# Side-chain changes in a nanobody against a DUF779 domain-containing protein

The target was a DUF779 domain-containing protein: MKVTATESCKALIDLLKSKHGELMFHQSGGCCDGSSPMCYPLGEFKVGGQDVLIGELVGCPFYMGKAQYKLWQHTDLTIDVVDGRGASFSLEIPEGKRFIVRSEICTI

The starting nanobody was: QVQLQESGGGLVQPGGSLRLSCAASGFISNILREYWVRQAPEKGLEWVSVIFLKNGGIYYADSVKGRFTVSRDNAKNTLYLQMNSLKPEDAAQYYCAKLFYDSDGGLRRVRGQGTQVTVSS

Computed backbone of the complex, before any changes:
């Protein structure tokens, strides 16, 4: 499993780093469930034995729950950004943006 | 468990002011962030403000910058939203929300029942 970022995603990550310092990501839901990765300041989300480090986005660690990793470990993920409003606790929401997951499996 | 209760909503004329309060019932040990969010009829939830307790960072939605001010009373663990120069588009149900770790180390998200703000001319 690989996780990568689009250019718009990298730009948003750089902006968030300038405001909040180092970041981290956690994907608790499946890519086909409409789940979005959550962005936190580094260390705010407590990484436990139920989490797997699957890669980095612009040097920021990206974690996934073990149960989801077991189901999706043969899938490549691309993290993109769209405009959006919402009330989630993810760091990008105040910027009027929303991280999304794109995967070839979810397009079938 | 922790419950949040908003208060201070009501009916106000355009240009008026209201002060919302958010009180918590129950123990909260490690608050990470506190939010004000709102929902107008037939619309989704919209964030209004966030305060990061670790570094003190405060951010507002563009639509409320310069008119709304968030504050806390740390001794009372109470979050406030001062709303000035209210507009008809500010009419909504307003909710406070908190992100925190409970005493068992679980990350918790709670939102209250809300308080109604009505702006009429």

Every structure and binding outcome here was computed, and none was measured in an experiment.

## Y to R at position 101

We begin in the binder's CDR3, with Y to R at position 101, counting sequentially along each chain. This variant ranked better than the start and became the reference, the design on which changes were made and against which they were judged.

The start could not be placed reliably on the target. The variant could, with R101 lying against target E44 and hydrogen bonding to its backbone. Either gaining arginine or losing tyrosine might have helped.

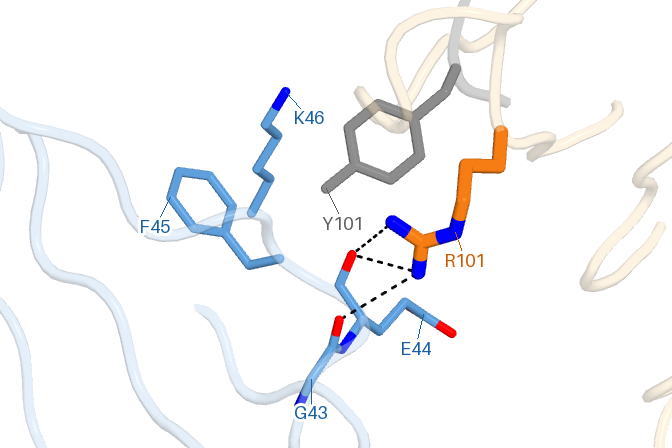
Y to R at position 101, with the old side chain in gray, the new one in orange, and target G43, E44, F45 and K46 in blue. Only one of the repeated predictions is pictured each time, with dashes for its possible hydrogen bonds; the description keeps to bonds found in a majority of the models.

## G to W at position 105

Changing G to W at position 105, also in CDR3, gave a variant that ranked worse, so glycine stayed. G105 had only grazed target K46, and with tryptophan the binder's placement became uncertain. Perhaps the loop needed glycine's flexibility, or had no room for a large ring.

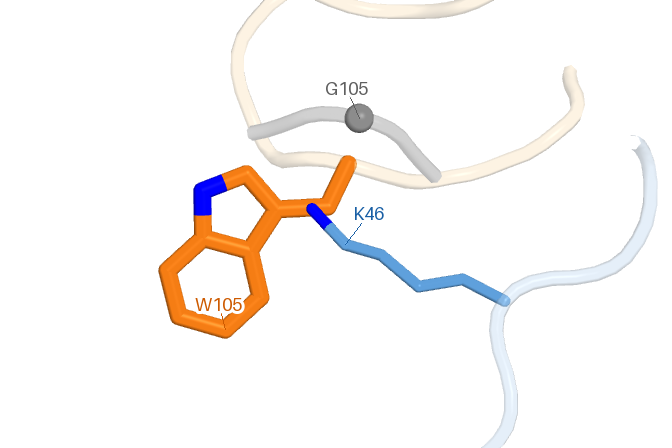
G to W at position 105, beside target K46.

## S to E at position 103

With S to E at position 103, the ranking was about the same, and the reference stood. Neither side chain at this CDR3 position made a consistent contact with the target, which may be why the added charge was tolerated. Elsewhere, binder K43 came near target R85, positive beside positive, at no evident cost.

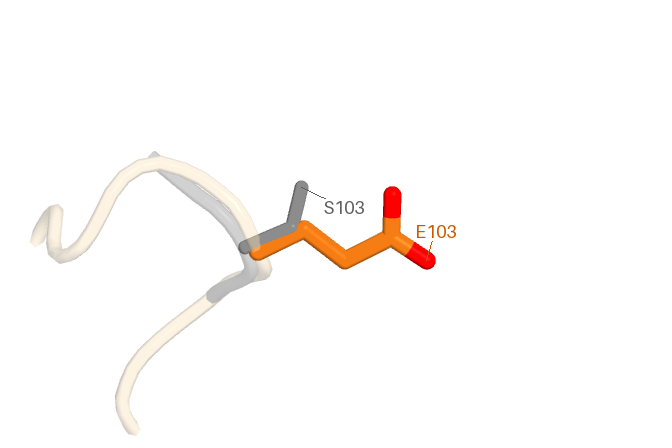
S to E at position 103, with no target residue near enough to draw.

## G to Y at position 106

The variant with G to Y at position 106 was expected to be a stronger binder, and it became the reference. This CDR3 glycine had made no lasting contact, whereas tyrosine rested against target K46. Remember that lysine carries its charge on a long hydrocarbon stem, a plausible partner for an aromatic ring. In the binder's framework, E46 also came to touch target R85, and K43 approached that same arginine.

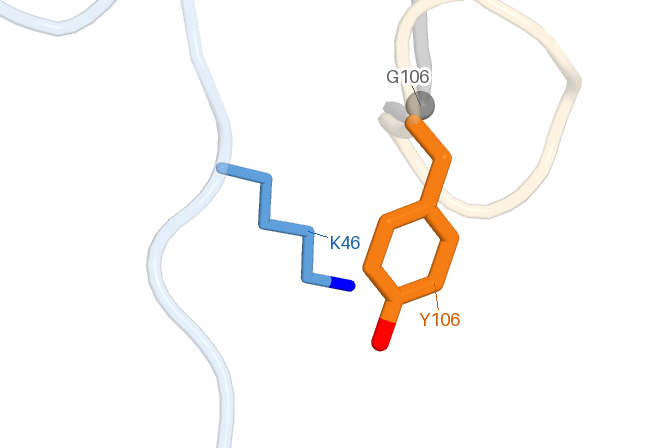
G to Y at position 106, next to target K46.

## L to A at position 99

Now take L to A at position 99, early in CDR3. It ranked far worse, and leucine was kept. L99 had packed against target F89, while alanine had no stable contact, suggesting that a valuable hydrophobic fit was gone. The binder's K43 and E46 also lost their contacts with target R85, including the salt bridge from E46.

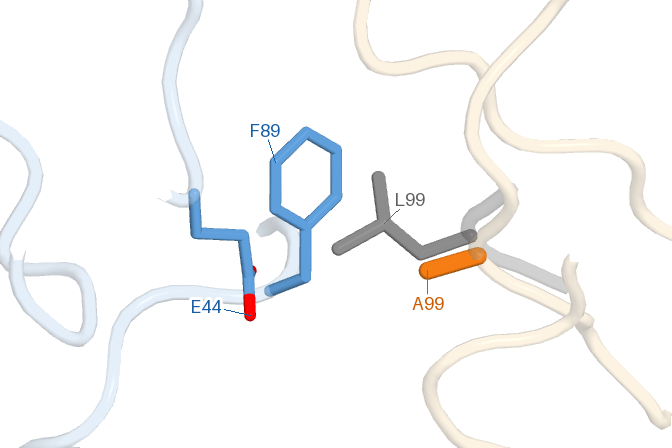
L to A at position 99, with target E44 and F89.

## R to W at position 33

Over in CDR1, R to W at position 33 was expected to give a far weaker binder and was set aside. R33 had formed a salt bridge with target E44 and a hydrogen bond to the backbone of target F89. With tryptophan, no dependable arrangement of the complex emerged. A rigid, neutral ring cannot supply that salt bridge, which probably contributed to the drop.

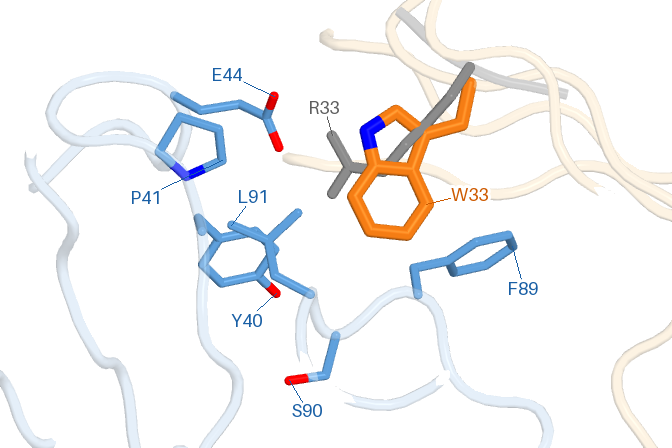
R to W at position 33, laid onto the reference's pose, among target Y40, P41, E44, F89, S90 and L91.

## D to Y at position 104

Back in CDR3, D to Y at position 104 ranked about level with the reference and was not adopted. The hydrogen bond to target K46 came from this residue's backbone, and tyrosine made it just as aspartate had.

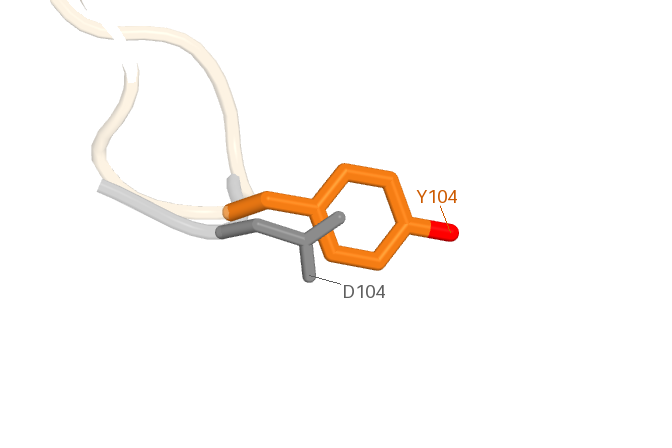
D to Y at position 104, where no target residue lies close enough to show.

## D to W at position 104

D to W at position 104 left the ranking essentially unchanged, and aspartate stayed. The backbone hydrogen bond to target K46 survived again. Since a small acid and large aromatics fared alike, the side chain here seemed to matter little.

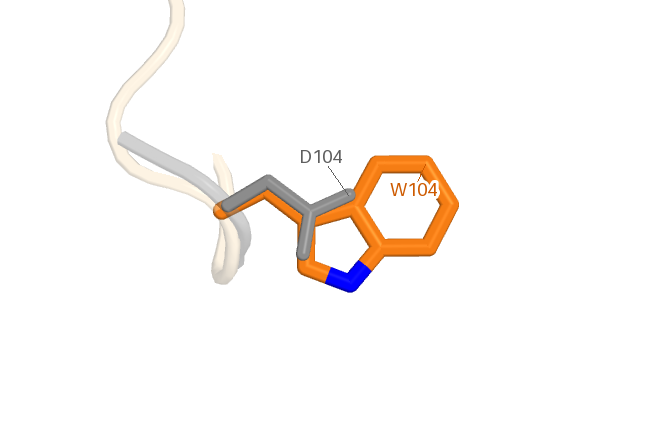
D to W at position 104, with no target residue within drawing distance.

## Y to D at position 106

The variant carrying Y to D at position 106 ranked worse, so tyrosine remained. You might expect an acid to suit target K46, but aspartate only brushed the lysine that tyrosine had leaned on. Binder R101 also stopped packing against target E44, and binder K43 moved away from target R85. Taken with the glycine result, this suggested that a broad packing surface was more useful here than an opposite charge.

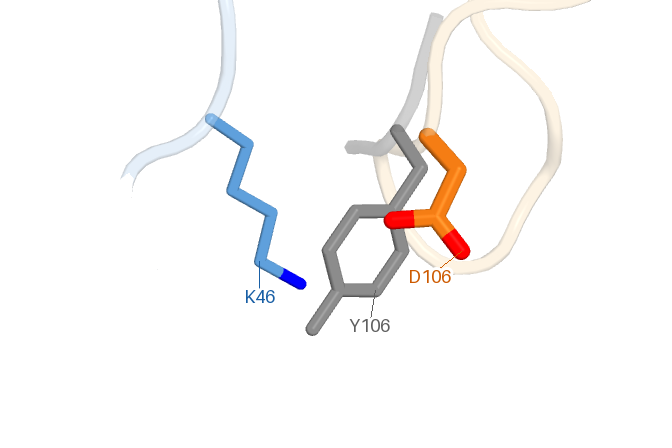
Y to D at position 106, alongside target K46.

## L to A at position 107

One residue further along CDR3, L to A at position 107 ranked far worse and was dropped. Leucine had nestled against target Y40, E44 and F45, and the alanine variant had no well-defined position on the target. A lone methyl group was probably too small to fill that largely aromatic patch.

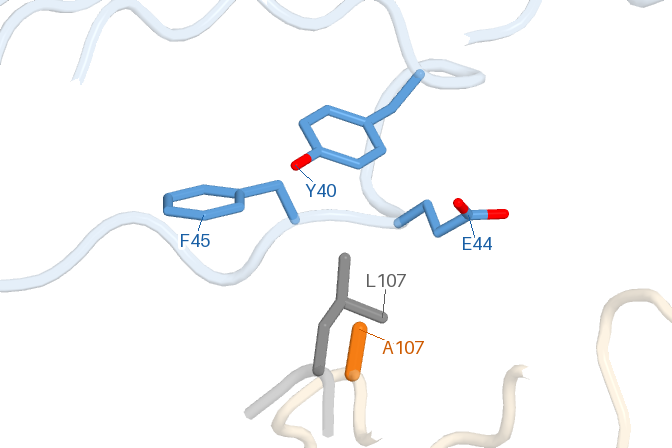
L to A at position 107, with target Y40, E44 and F45.

## Y to I at position 59

In CDR2, Y to I at position 59 made little difference to the ranking, and the reference held. Isoleucine packed against target P94 as tyrosine had, so the proline apparently accepted either an aromatic or an aliphatic neighbour. Binder K43 no longer sat near target R85, with no visible benefit.

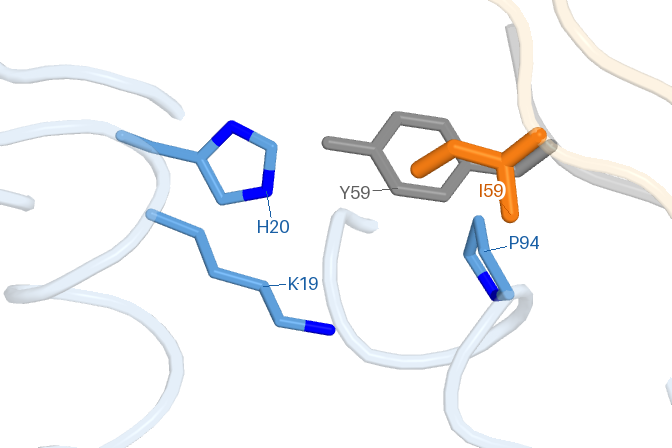
Y to I at position 59, near target K19, H20 and P94.

## L to D at position 107

With L to D at position 107, the nanobody was expected to be a far weaker binder, and leucine was retained. Where L107 had fitted against target Y40, E44 and F45, there was now no trustworthy model of the complex. Aspartate is shorter than leucine and costly to bury, and it would presumably have put a negative charge beside the target's E44.

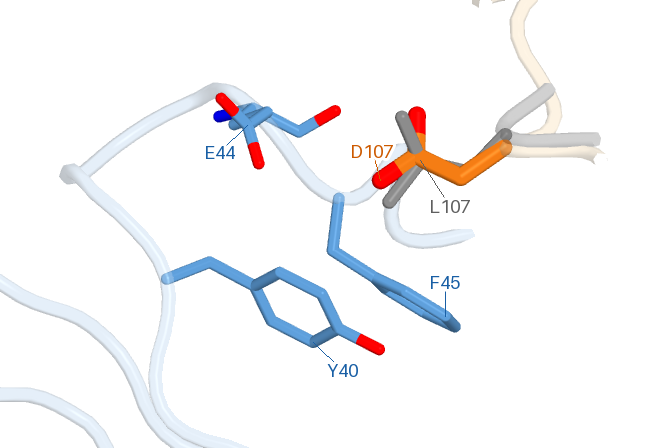
L to D at position 107, superimposed on the reference's pose, with target Y40, E44 and F45.

## R to N at position 101

R to N at position 101 ranked about the same as the reference, which kept its arginine. Asparagine made only glancing contact with target E44, without arginine's packing or its hydrogen bond to the backbone. Binder K43 also drew away from target R85, and binder E46 stopped packing against it.

Notice what this says about the earlier Y to R change. If arginine's contacts could go at so little cost, that gain may have come mostly from removing tyrosine.

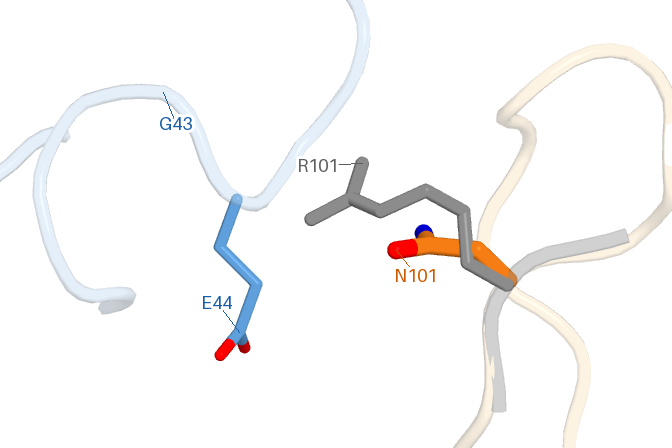
R to N at position 101, beside target G43 and E44.

## V to L at position 50

Changing V to L at position 50, in CDR2, produced a near tie and was not carried forward. Valine had scarcely reached target P94, while leucine packed against both P94 and F89. Binder R33 gained packing with target F89, and binder Y35 with target A87 and S88. However, the hydrogen bond between the backbones of binder W47 and target G86 disappeared, and the gains and the loss may have cancelled.

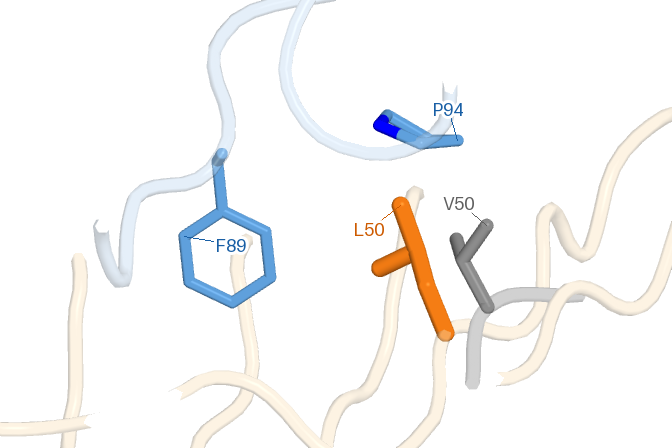
V to L at position 50, with target F89 and P94.

## L to Y at position 99

The variant with L to Y at position 99 ranked far worse, leaving the reference as it was. Tyrosine still lay against target F89, so that contact did not explain the fall. Binder E46 lost its salt bridge with target R85, and binder K43 moved off that arginine. With alanine also faring badly, one reading is that this position needed something close to leucine's size and shape.

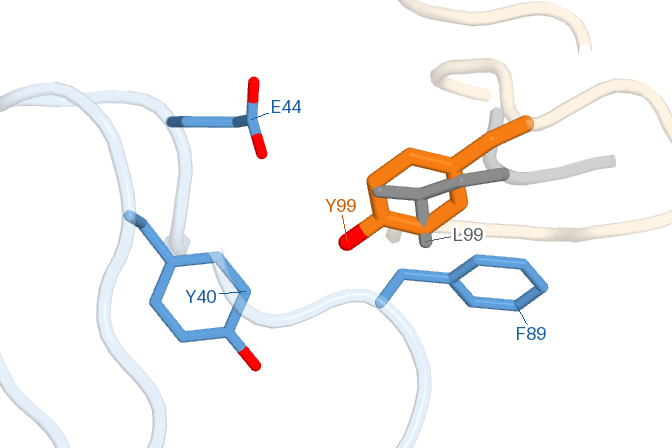
L to Y at position 99, among target Y40, E44 and F89.

## R to A at position 109

Late in CDR3, R to A at position 109 ranked better and became the reference. Both residues packed against target F89, but with alanine, framework W47 of the binder also met target A87. Removing a long, charged side chain may have let the surfaces settle together. The contacts of binder K43 and E46 with target R85 vanished, salt bridge included, so losing them was unlikely to be the whole story at position 99.

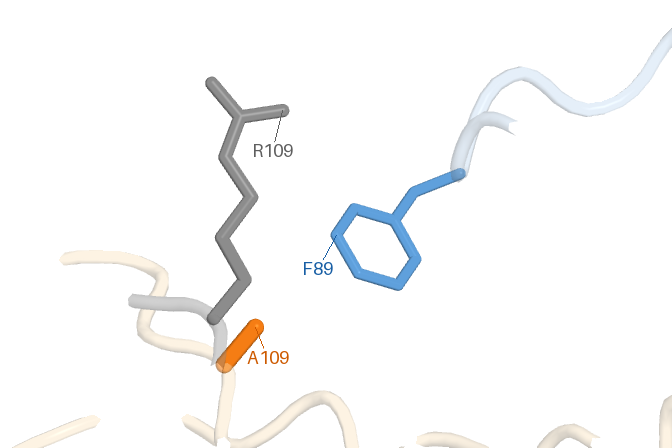
R to A at position 109, next to target F89.

## A to K at position 109

A to K at position 109 was expected to yield a weaker binder, and alanine stayed. Lysine kept the contact with target F89, but binder W47 lost its packing against target A87. Both long, positive residues thus ranked below alanine and lacked that contact, though we cannot separate the effect of size from that of charge.

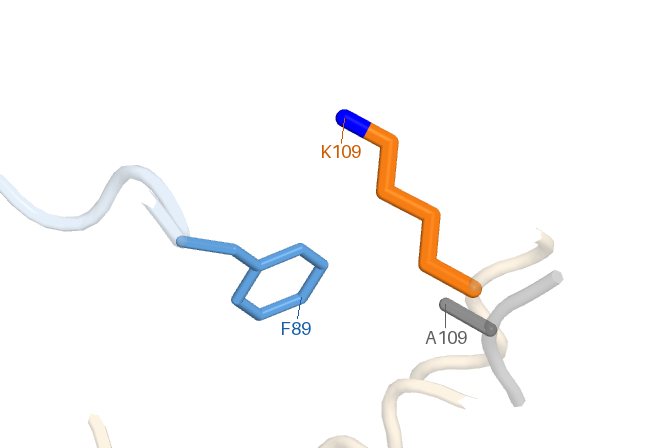
A to K at position 109, beside target F89.

## L to Y at position 107

L to Y at position 107 ranked far worse and was not kept. Leucine had sat against target Y40, E44 and F45, whereas the tyrosine variant could not be positioned with any certainty. Smaller, acidic and larger aromatic replacements had all done badly, pointing to a close fit around leucine.

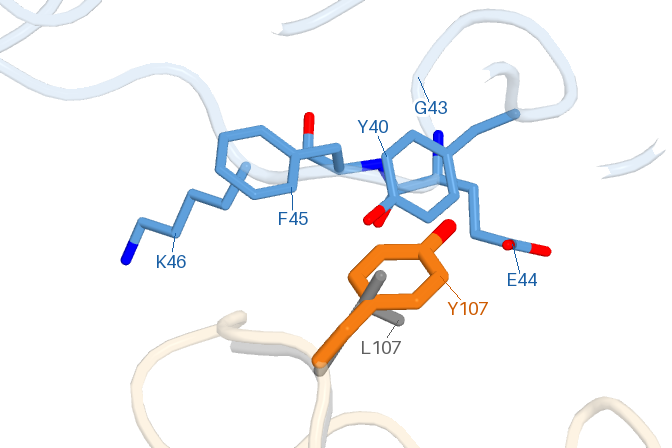
L to Y at position 107, overlaid on the reference's pose, with target Y40, G43, E44, F45 and K46.

## The combined changes and the target's preferences

The best design combined Y to R at position 101, G to Y at position 106 and R to A at position 109. It ranked far better than the start, and its interface was predicted with confidence.

Its sequence was: QVQLQESGGGLVQPGGSLRLSCAASGFISNILREYWVRQAPEKGLEWVSVIFLKNGGIYYADSVKGRFTVSRDNAKNTLYLQMNSLKPEDAAQYYCAKLFRDSDGYLRAVRGQGTQVTVSS

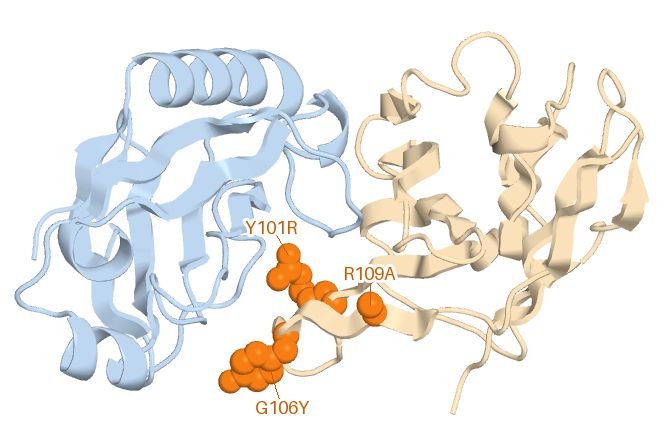
The whole final complex, with the target in pale blue, the binder in pale orange and the side chains that differ from the start as orange spheres.

So what did this target want? The predictions favored close hydrophobic packing, with binder L99, Y35 and A109 around target F89, and binder L107 against target Y40, E44 and F45. They also favored arginine at binder position 33, pairing with target E44 and bonding to the backbone of target F89. Along CDR3, they preferred a ring at 106 to lie on target K46, and a small, neutral residue at 109. Position 101 accepted arginine or asparagine, while 103 and 104 tolerated the changes tried.

The modelled interface also placed binder L32 on target E44, binder L45 on target A87, binder W47 on target A87, I93 and P94, and binder F52 on target H20 and L91, although these positions were never varied. Near target P94, binder positions 50 and 59 each accepted another hydrophobic side chain.

The predictions argued against tyrosine at binder position 101, tryptophan at 105, aspartate at 106 and long, positive side chains at 109. Above all, they favored keeping R33, L99 and L107, where every replacement tried ranked far worse.